The target was an archaeal hydrogenase maturation protease.

Target sequence: MGNINNILKQTIKSGLDARLYHTLRQWVNGYSLLLIYGLGEVLRGDDALGIYIAESLKRKSLPKTLIHSGKTPEELFELVEELYPSHLLIIDAIHSNTLMEGEILFLKEVSEIPTSTFSTHTIPLSQILKLLTEIHPVKTAVIGVTASTSEIGTEISQKVKNSSNILLSTIVEVLESFRGRGRTAGEHPL

Starting binder: MREYDLSGLDAEQRRAAEVLLSVLRDAIEESEEAGDDEEQRESLRRLFKIVIKKLRETITQMHENLEEPSEEDRIFLNIVESALEEAEEALAAL

In silico complex, binder last:
Amino acid sequence: MGNINNILKQTIKSGLDARLYHTLRQWVNGYSLLLIYGLGEVLRGDDALGIYIAESLKRKSLPKTLIHSGKTPEELFELVEELYPSHLLIIDAIHSNTLMEGEILFLKEVSEIPTSTFSTHTIPLSQILKLLTEIHPVKTAVIGVTASTSEIGTEISQKVKNSSNILLSTIVEVLESFRGRGRTAGEHPL
Amino acid sequence: MREYDLSGLDAEQRRAAEVLLSVLRDAIEESEEAGDDEEQRESLRRLFKIVIKKLRETITQMHENLEEPSEEDRIFLNIVESALEEAEEALAAL
């Protein structure tokens, strides 16, 4: 029946959302300063999603979190040297011939980051992150959203925007859950 | 963690069950390793509440919208209900 297929589709989506929450929660646990970098290019269809998410996050007052965006991942070297984040999270579009658009992938290790699957304006992100992490003790991950368009002058597609909004709310929920951690009211570790 | 028999499910039901059960399994394994770390225990309580909410939503959707469930649908529902019970037990133990 059509009803069971819709229920199963929603169940799968709900499970994947819970997995994203769990994975991000474990990865960010213990952070002292999180740098989120939205990588992309405005007016390039779905390749704007990293900038879209970063700009949306800037409007939230998230604990111990700094938000930047841009199209040149080389600027990460200066940002990390200046800010000394404990954690670096990069958000970008993924271009894939095998995955459906709007899928969210969490790549927790630099070794998992493929050399050619991210936005077309990115010099191999994996190489930049490998060099960066060799110089700086920063825990690094990439979250990608699979994209369908990068045509100049176009906006983010609705399906990719919906997935980007899920990722956005998940980041907010996880980081808000860490607000005030490390010290409870009325407790002094010294 | 309970043993869950997925052999009676069709491909989409199996996919859905596997996604839910994998998150539950990982959460239970972490909870068994947490010991007395209260910050980790509190973080796990939040995670289990999310998992419980999503399991309850699936159960509710099936009860409200599935007029003539097949035998495979009933097997899937039983698995989700058992997973909910296990998640509730794990939360209560934290």

All structures and effects were computed, by comparing predicted interfaces, and none was measured.

## Variant 1

Swapping in lysine for the binder's Leu47 and phenylalanine for Glu57, both in helix 2, was predicted to leave a far weaker binder. Leu47 had rested against the target's Tyr21 and His22, whereas lysine only hydrogen-bonded to His22, and Phe57 hardly reached the target. The binder shifted and lost polar links to the target's Arg25 and Gln26, perhaps because a charge suited this aromatic patch poorly.

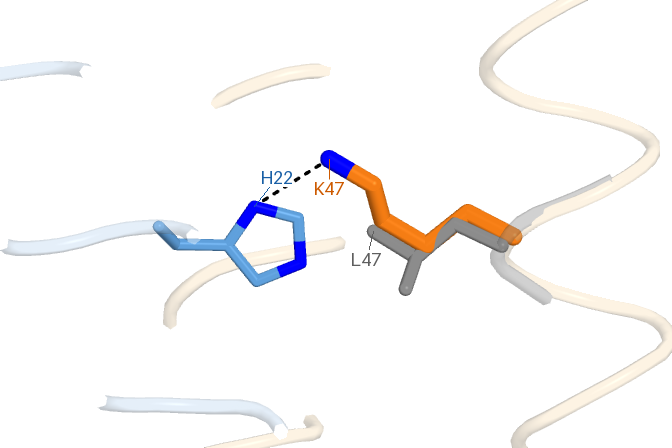
Lysine in place of Leu47 by the target's His22, with the old binder overlaid on the new pose (old side chain gray, new orange, target residues blue). Dashes in these pictures mark polar contacts in a single prediction; the text goes by what most predictions agree on, which may be fewer bonds.

## Variant 2

Here leucine in place of Asp26, methionine in place of Glu30 and aspartate in place of Glu39 lowered predicted binding. The binder's Glu30 had formed a salt bridge with the target's Arg25 and a hydrogen bond with Gln26. The variant docked differently, its new hydrophobic side chains lying on the target's Thr122, Ile123, Pro124 and Gln127.

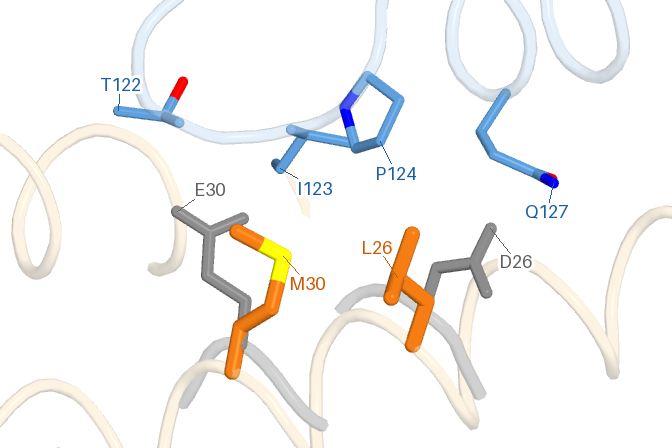
Leucine and methionine in place of Asp26 and Glu30 near the target's Thr122, Ile123, Pro124 and Gln127, with the old binder overlaid.

## Variant 3

The variant with tyrosine in place of Glu42, phenylalanine in place of Ile50 and isoleucine in place of Thr58 was predicted to outperform the parent. Ile50 had met only the target's Tyr21, while the broader ring also covered Asp17 and Ala18. Tyr42 reached the target's Arg181, and Ile58 stayed against its Thr11 without the former hydrogen bond. These helix 2 changes shared the credit and were all carried forward.

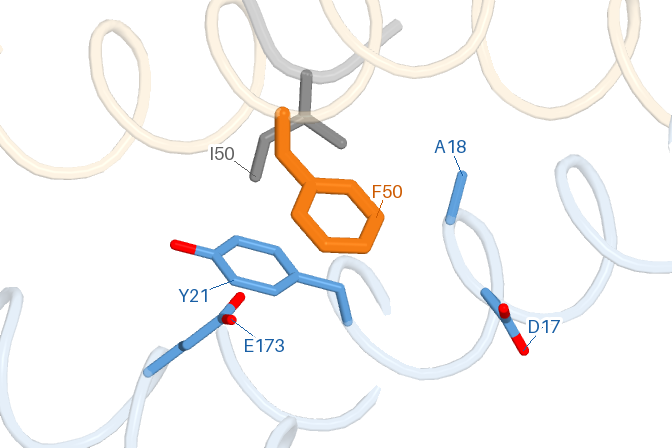
Phenylalanine in place of Ile50 among the target's Asp17, Ala18, Tyr21 and Glu173.

## Variant 4

With tryptophan in place of Val23 and aspartate in place of Glu30, both in helix 1, the variant was expected to bind far less tightly than the parent. No reliable complex emerged. Valine had fitted against the target's Ala18 and Arg19, where tryptophan may have been too bulky.

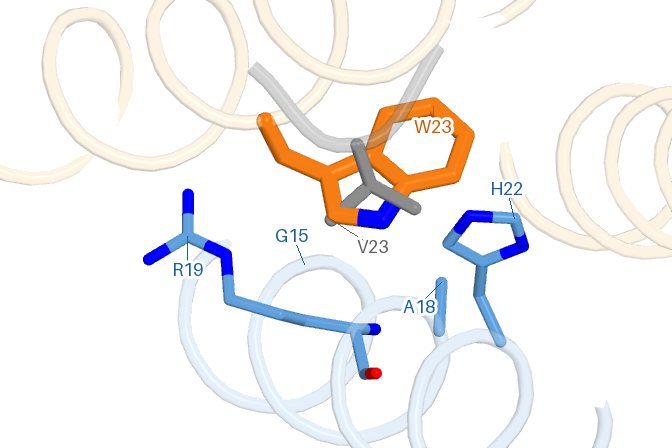
Tryptophan in place of Val23 near the target's Gly15, Ala18, Arg19 and His22.

## Variant 5

Swapping in phenylalanine for Met62 and glutamine for Phe76 was predicted to leave a much weaker binder. Met62 had touched the target's Ile7, and Phe76, in helix 3, had covered its Leu8 and Thr11. The variant could not be placed with confidence, possibly because a polar amide replaced that hydrophobic cover.

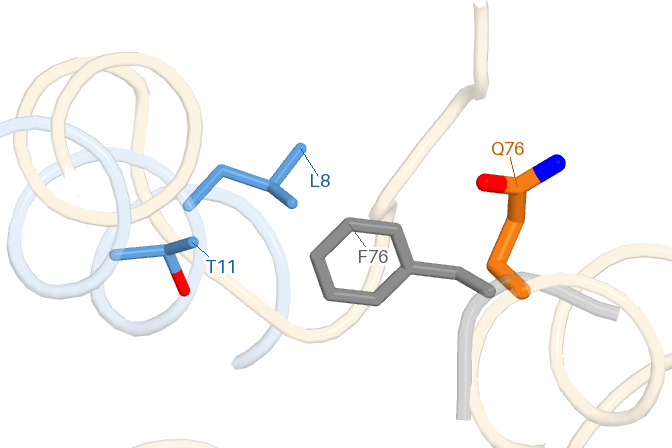
Glutamine in place of Phe76, overlaid on the parent's pose, by the target's Leu8 and Thr11.

## Variant 6

Here leucine in place of Glu38 and aspartate in place of Glu39 kept predicted binding steady. Neither new helix 2 side chain held a lasting contact, so the touch between Glu39 and the target's Arg181 seemed dispensable. The parent was retained.

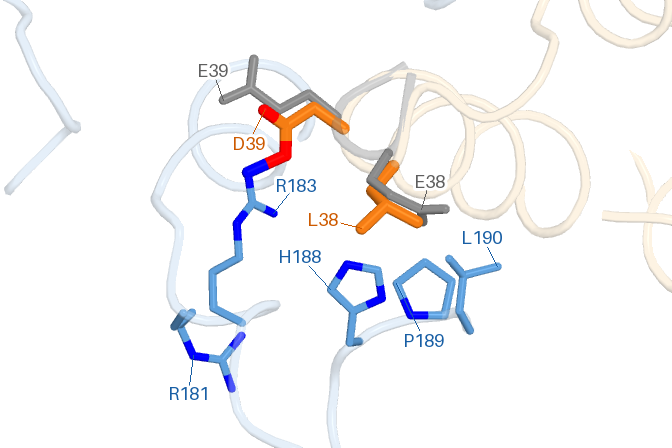
Leucine and aspartate in place of Glu38 and Glu39, with the target's Arg181, Arg183 and His188 to Leu190.

## Variant 7

The variant with glutamine in place of Arg46 and phenylalanine in place of Met62 was predicted to perform better than the parent, and replaced it. Both helix 2 positions kept their target partners, Ser177 and Ile7 respectively, so the contacts did not explain the gain. Phe62 was evidently tolerable, which cast suspicion on Gln76 in variant 5.

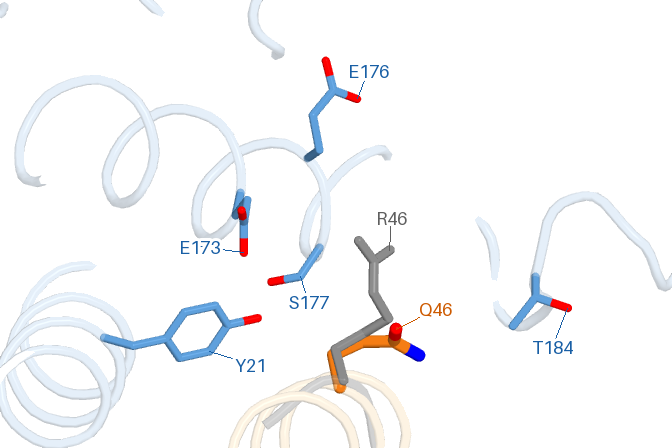
Glutamine in place of Arg46 near the target's Tyr21, Glu173 and Ser177.

## Variant 8

With valine in place of Ala27, aspartate in place of Glu30 and leucine in place of Phe76, the variant was expected to bind far less tightly. Valine settled against the target's His22. The shorter acid kept hydrogen bonds to the target's His22 and Gln26 but lost the Arg25 salt bridge, while leucine only grazed the target's Leu8 and left Thr11. Reach appeared to matter even when chemistry was conserved.

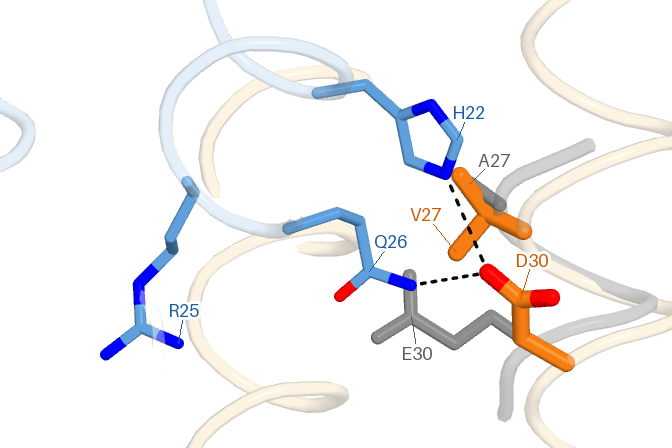
Valine and aspartate in place of Ala27 and Glu30 by the target's His22, Arg25 and Gln26.

## Variant 9

Swapping in leucine for Ala16, methionine for Leu47 and arginine for Phe76 was predicted to weaken the binder greatly. Ala16 had nestled among the target's Leu8, Thr11 and Ile12, and Leu47 against its Tyr21, His22 and Arg25. No dependable pose remained. Crowding at binder position 16 and charge at 76 were both plausible causes.

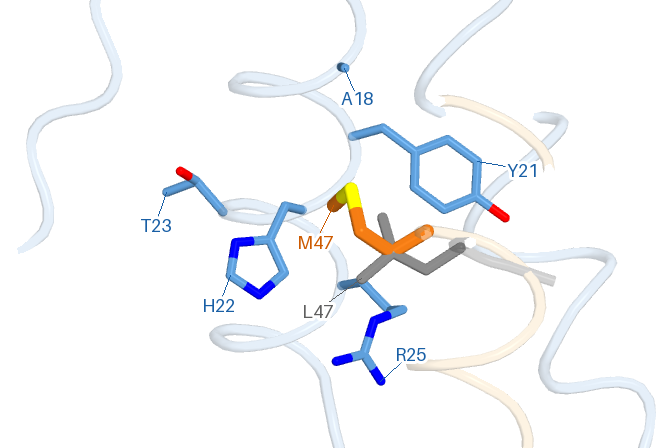
Methionine in place of Leu47, overlaid on the parent's pose, near the target's Tyr21, His22 and Arg25.

## Variant 10

Here aspartate in place of Glu12 and histidine in place of Ala27 sharply lowered predicted binding. Either acid merely brushed the target's Leu8. Histidine pressed against the target's His22, and the binder's Ser22 lost a hydrogen bond to the target's Arg19. The larger side chain may have nudged helix 1 out of position.

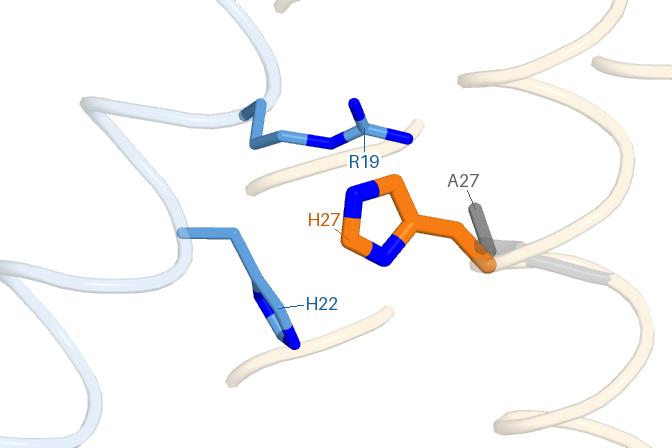
Histidine in place of Ala27 by the target's Arg19 and His22, with the old binder overlaid.

## Variant 11

The variant with arginine in place of Gln46 and isoleucine in place of Phe50 was predicted to perform far worse than the parent. Arginine still met the target's Ser177, but isoleucine kept only Tyr21, abandoning Asp17 and Ala18. Salt bridges to the target's Asp17 and Arg19 also disappeared, suggesting that the ring helped seat its neighbours.

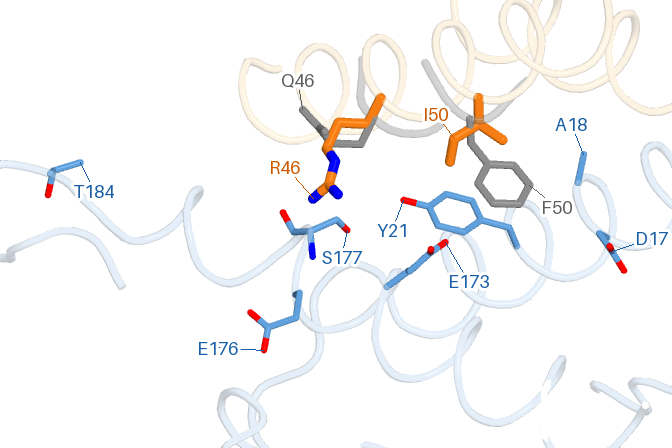
Arginine and isoleucine in place of Gln46 and Phe50 near the target's Asp17, Ala18, Tyr21 and Ser177.

## Variant 12

With phenylalanine in place of Leu44 and lysine in place of Phe76, the variant was expected to bind much less tightly. Leu44 had lain against the target's Arg25. The new complex was too uncertain to read, as in the earlier variants with a polar or charged residue at binder position 76.

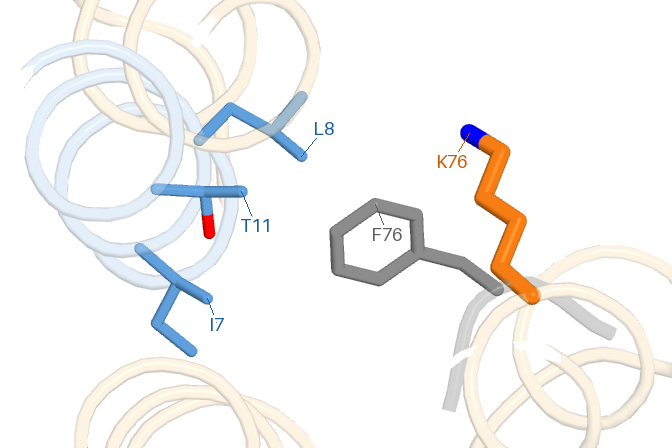
Lysine in place of Phe76, overlaid on the parent's pose, by the target's Ile7, Leu8 and Thr11.

## Variant 13

Swapping in aspartate for Glu12, leucine for Glu30 and serine for Lys54 was predicted to give a far weaker binder. Asp12 remained marginal. Leucine could not reproduce glutamate's bonds to the target's His22, Arg25 and Gln26, and serine lost lysine's salt bridge to the target's Asp17. Either loss of charge pairing could have contributed.

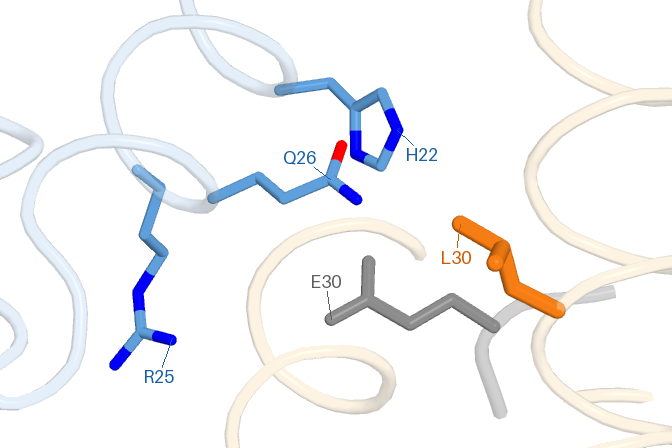
Leucine in place of Glu30 near the target's His22, Arg25 and Gln26.

## Variant 14

Here glycine in place of Ala16 and asparagine in place of Ser22 greatly lowered predicted binding. Without alanine's methyl group, the binder only skimmed the target's Thr11 and Ile12 at this spot and no longer reached Leu8. Glycine also tends to loosen helices. Asparagine lost serine's hydrogen bonding to the target's Arg19.

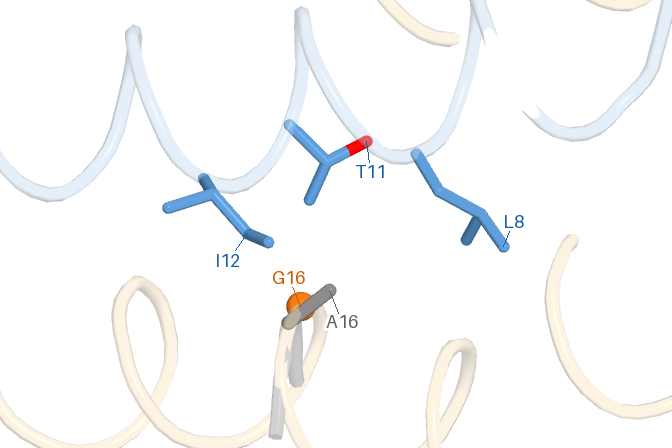
Glycine in place of Ala16 opposite the target's Leu8, Thr11 and Ile12.

## Variant 15

The variant with glutamate in place of Tyr42, asparagine in place of Ser43 and glutamate in place of Asn65 was predicted to outperform the parent, and became the new one. Glu42 gave up tyrosine's contacts with the target's Ser177 and Arg183, so that ring seemed unnecessary. Asn43 kept the hydrogen bond to the target's Arg25 and also touched Gln26. Glu65, ending helix 2, formed a backbone-to-backbone hydrogen bond with the target's Gly2, leaving its side chain's role unclear.

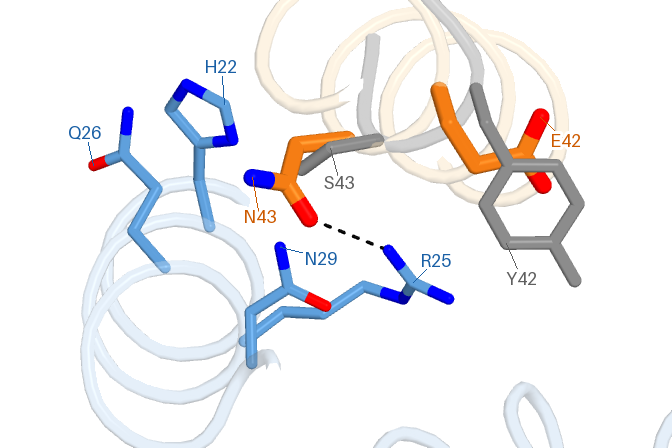
Glutamate and asparagine in place of Tyr42 and Ser43 near the target's Arg25 and Gln26, with the old binder overlaid.

## Variant 16

With glutamate in place of Asp26, isoleucine in place of Phe50 and glutamate in place of Leu66, the variant was expected to bind far less tightly. Glu26 preserved the salt bridge to the target's Arg19, and Glu66, in a loop, stayed on the target's Ile4. Isoleucine lost the target's Asp17, Ala18 and Glu173, making it the likeliest cause.

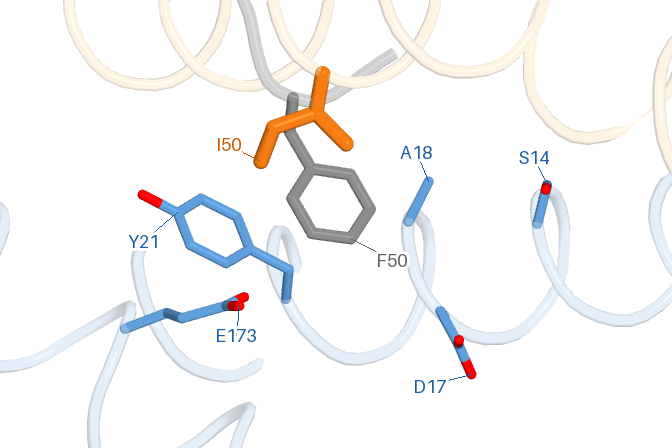
Isoleucine in place of Phe50 near the target's Asp17, Ala18, Tyr21 and Glu173.

## Variant 17

Swapping in threonine for Val23, serine for Gln61 and asparagine for Asp73 was predicted to leave an equally good binder. Threonine, similar in shape to valine, stayed against the target's Gly15 and Arg19 and hydrogen-bonded to both. Ser61 traded the target's Ile7 for a hydrogen bond to Gln10, and Asn73 remained on its Ile4. The added bonds brought no net gain, and the parent stood.

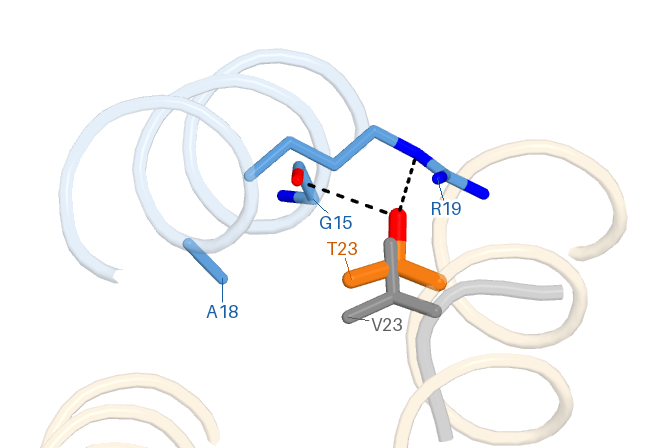
Threonine in place of Val23 by the target's Gly15, Ala18 and Arg19.

## Variant 18

Here valine in place of Ser22, isoleucine in place of Phe50 and glutamate in place of Asp73 sharply lowered predicted binding. Valine lost serine's bonding to the target's Arg19, isoleucine again reached only its Tyr21, and Glu73 still touched its Ile4. Every return to Ile50 had fared badly, though always alongside other changes.

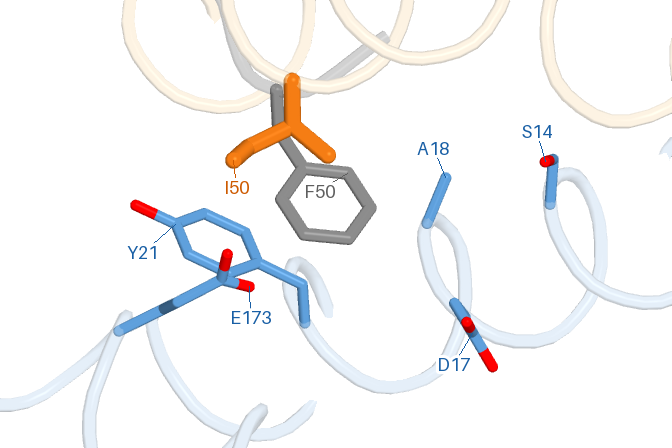
Isoleucine in place of Phe50 near the target's Ser14, Asp17, Ala18 and Tyr21.

## The resulting design

Variant 15 was the best overall, with a confidently modelled interface and predicted binding far above the start. It differed from the start by Asn43, Gln46, Phe50, Ile58, Phe62 and Glu65.

Final binder: MREYDLSGLDAEQRRAAEVLLSVLRDAIEESEEAGDDEEQRENLRQLFKFVIKKLREIITQFHEELEEPSEEDRIFLNIVESALEEAEEALAAL

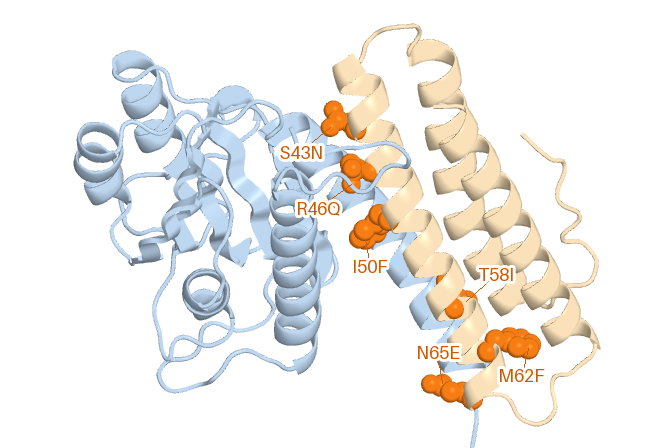
The final complex, with the target pale blue, the binder pale orange and side chains that differ from the start as orange spheres.

The predictions favored a binder lying along the target's N-terminal helical stretch, although no variant isolated a single change. Phenylalanine suited binder position 50, over the target's Asp17, Ala18 and Tyr21, and position 76, over Leu8 and Thr11. The binder's Leu47, Ile58 and Phe62 supplied further hydrophobic contact. Small side chains fitted helix 1: alanine at 16 and 27, and valine or threonine at 23.

The favored polar residues were the binder's Ser22 and an acid at 26 facing the target's Arg19, Glu30 facing His22 and Gln26, and Asn43 facing Arg25. The predictions argued against shrinking either the Phe50 or the Phe76 ring, putting charge at binder position 47 or 76, shortening Glu30 or making it hydrophobic, and placing glycine at 16 or bulk at 16, 23 or 27.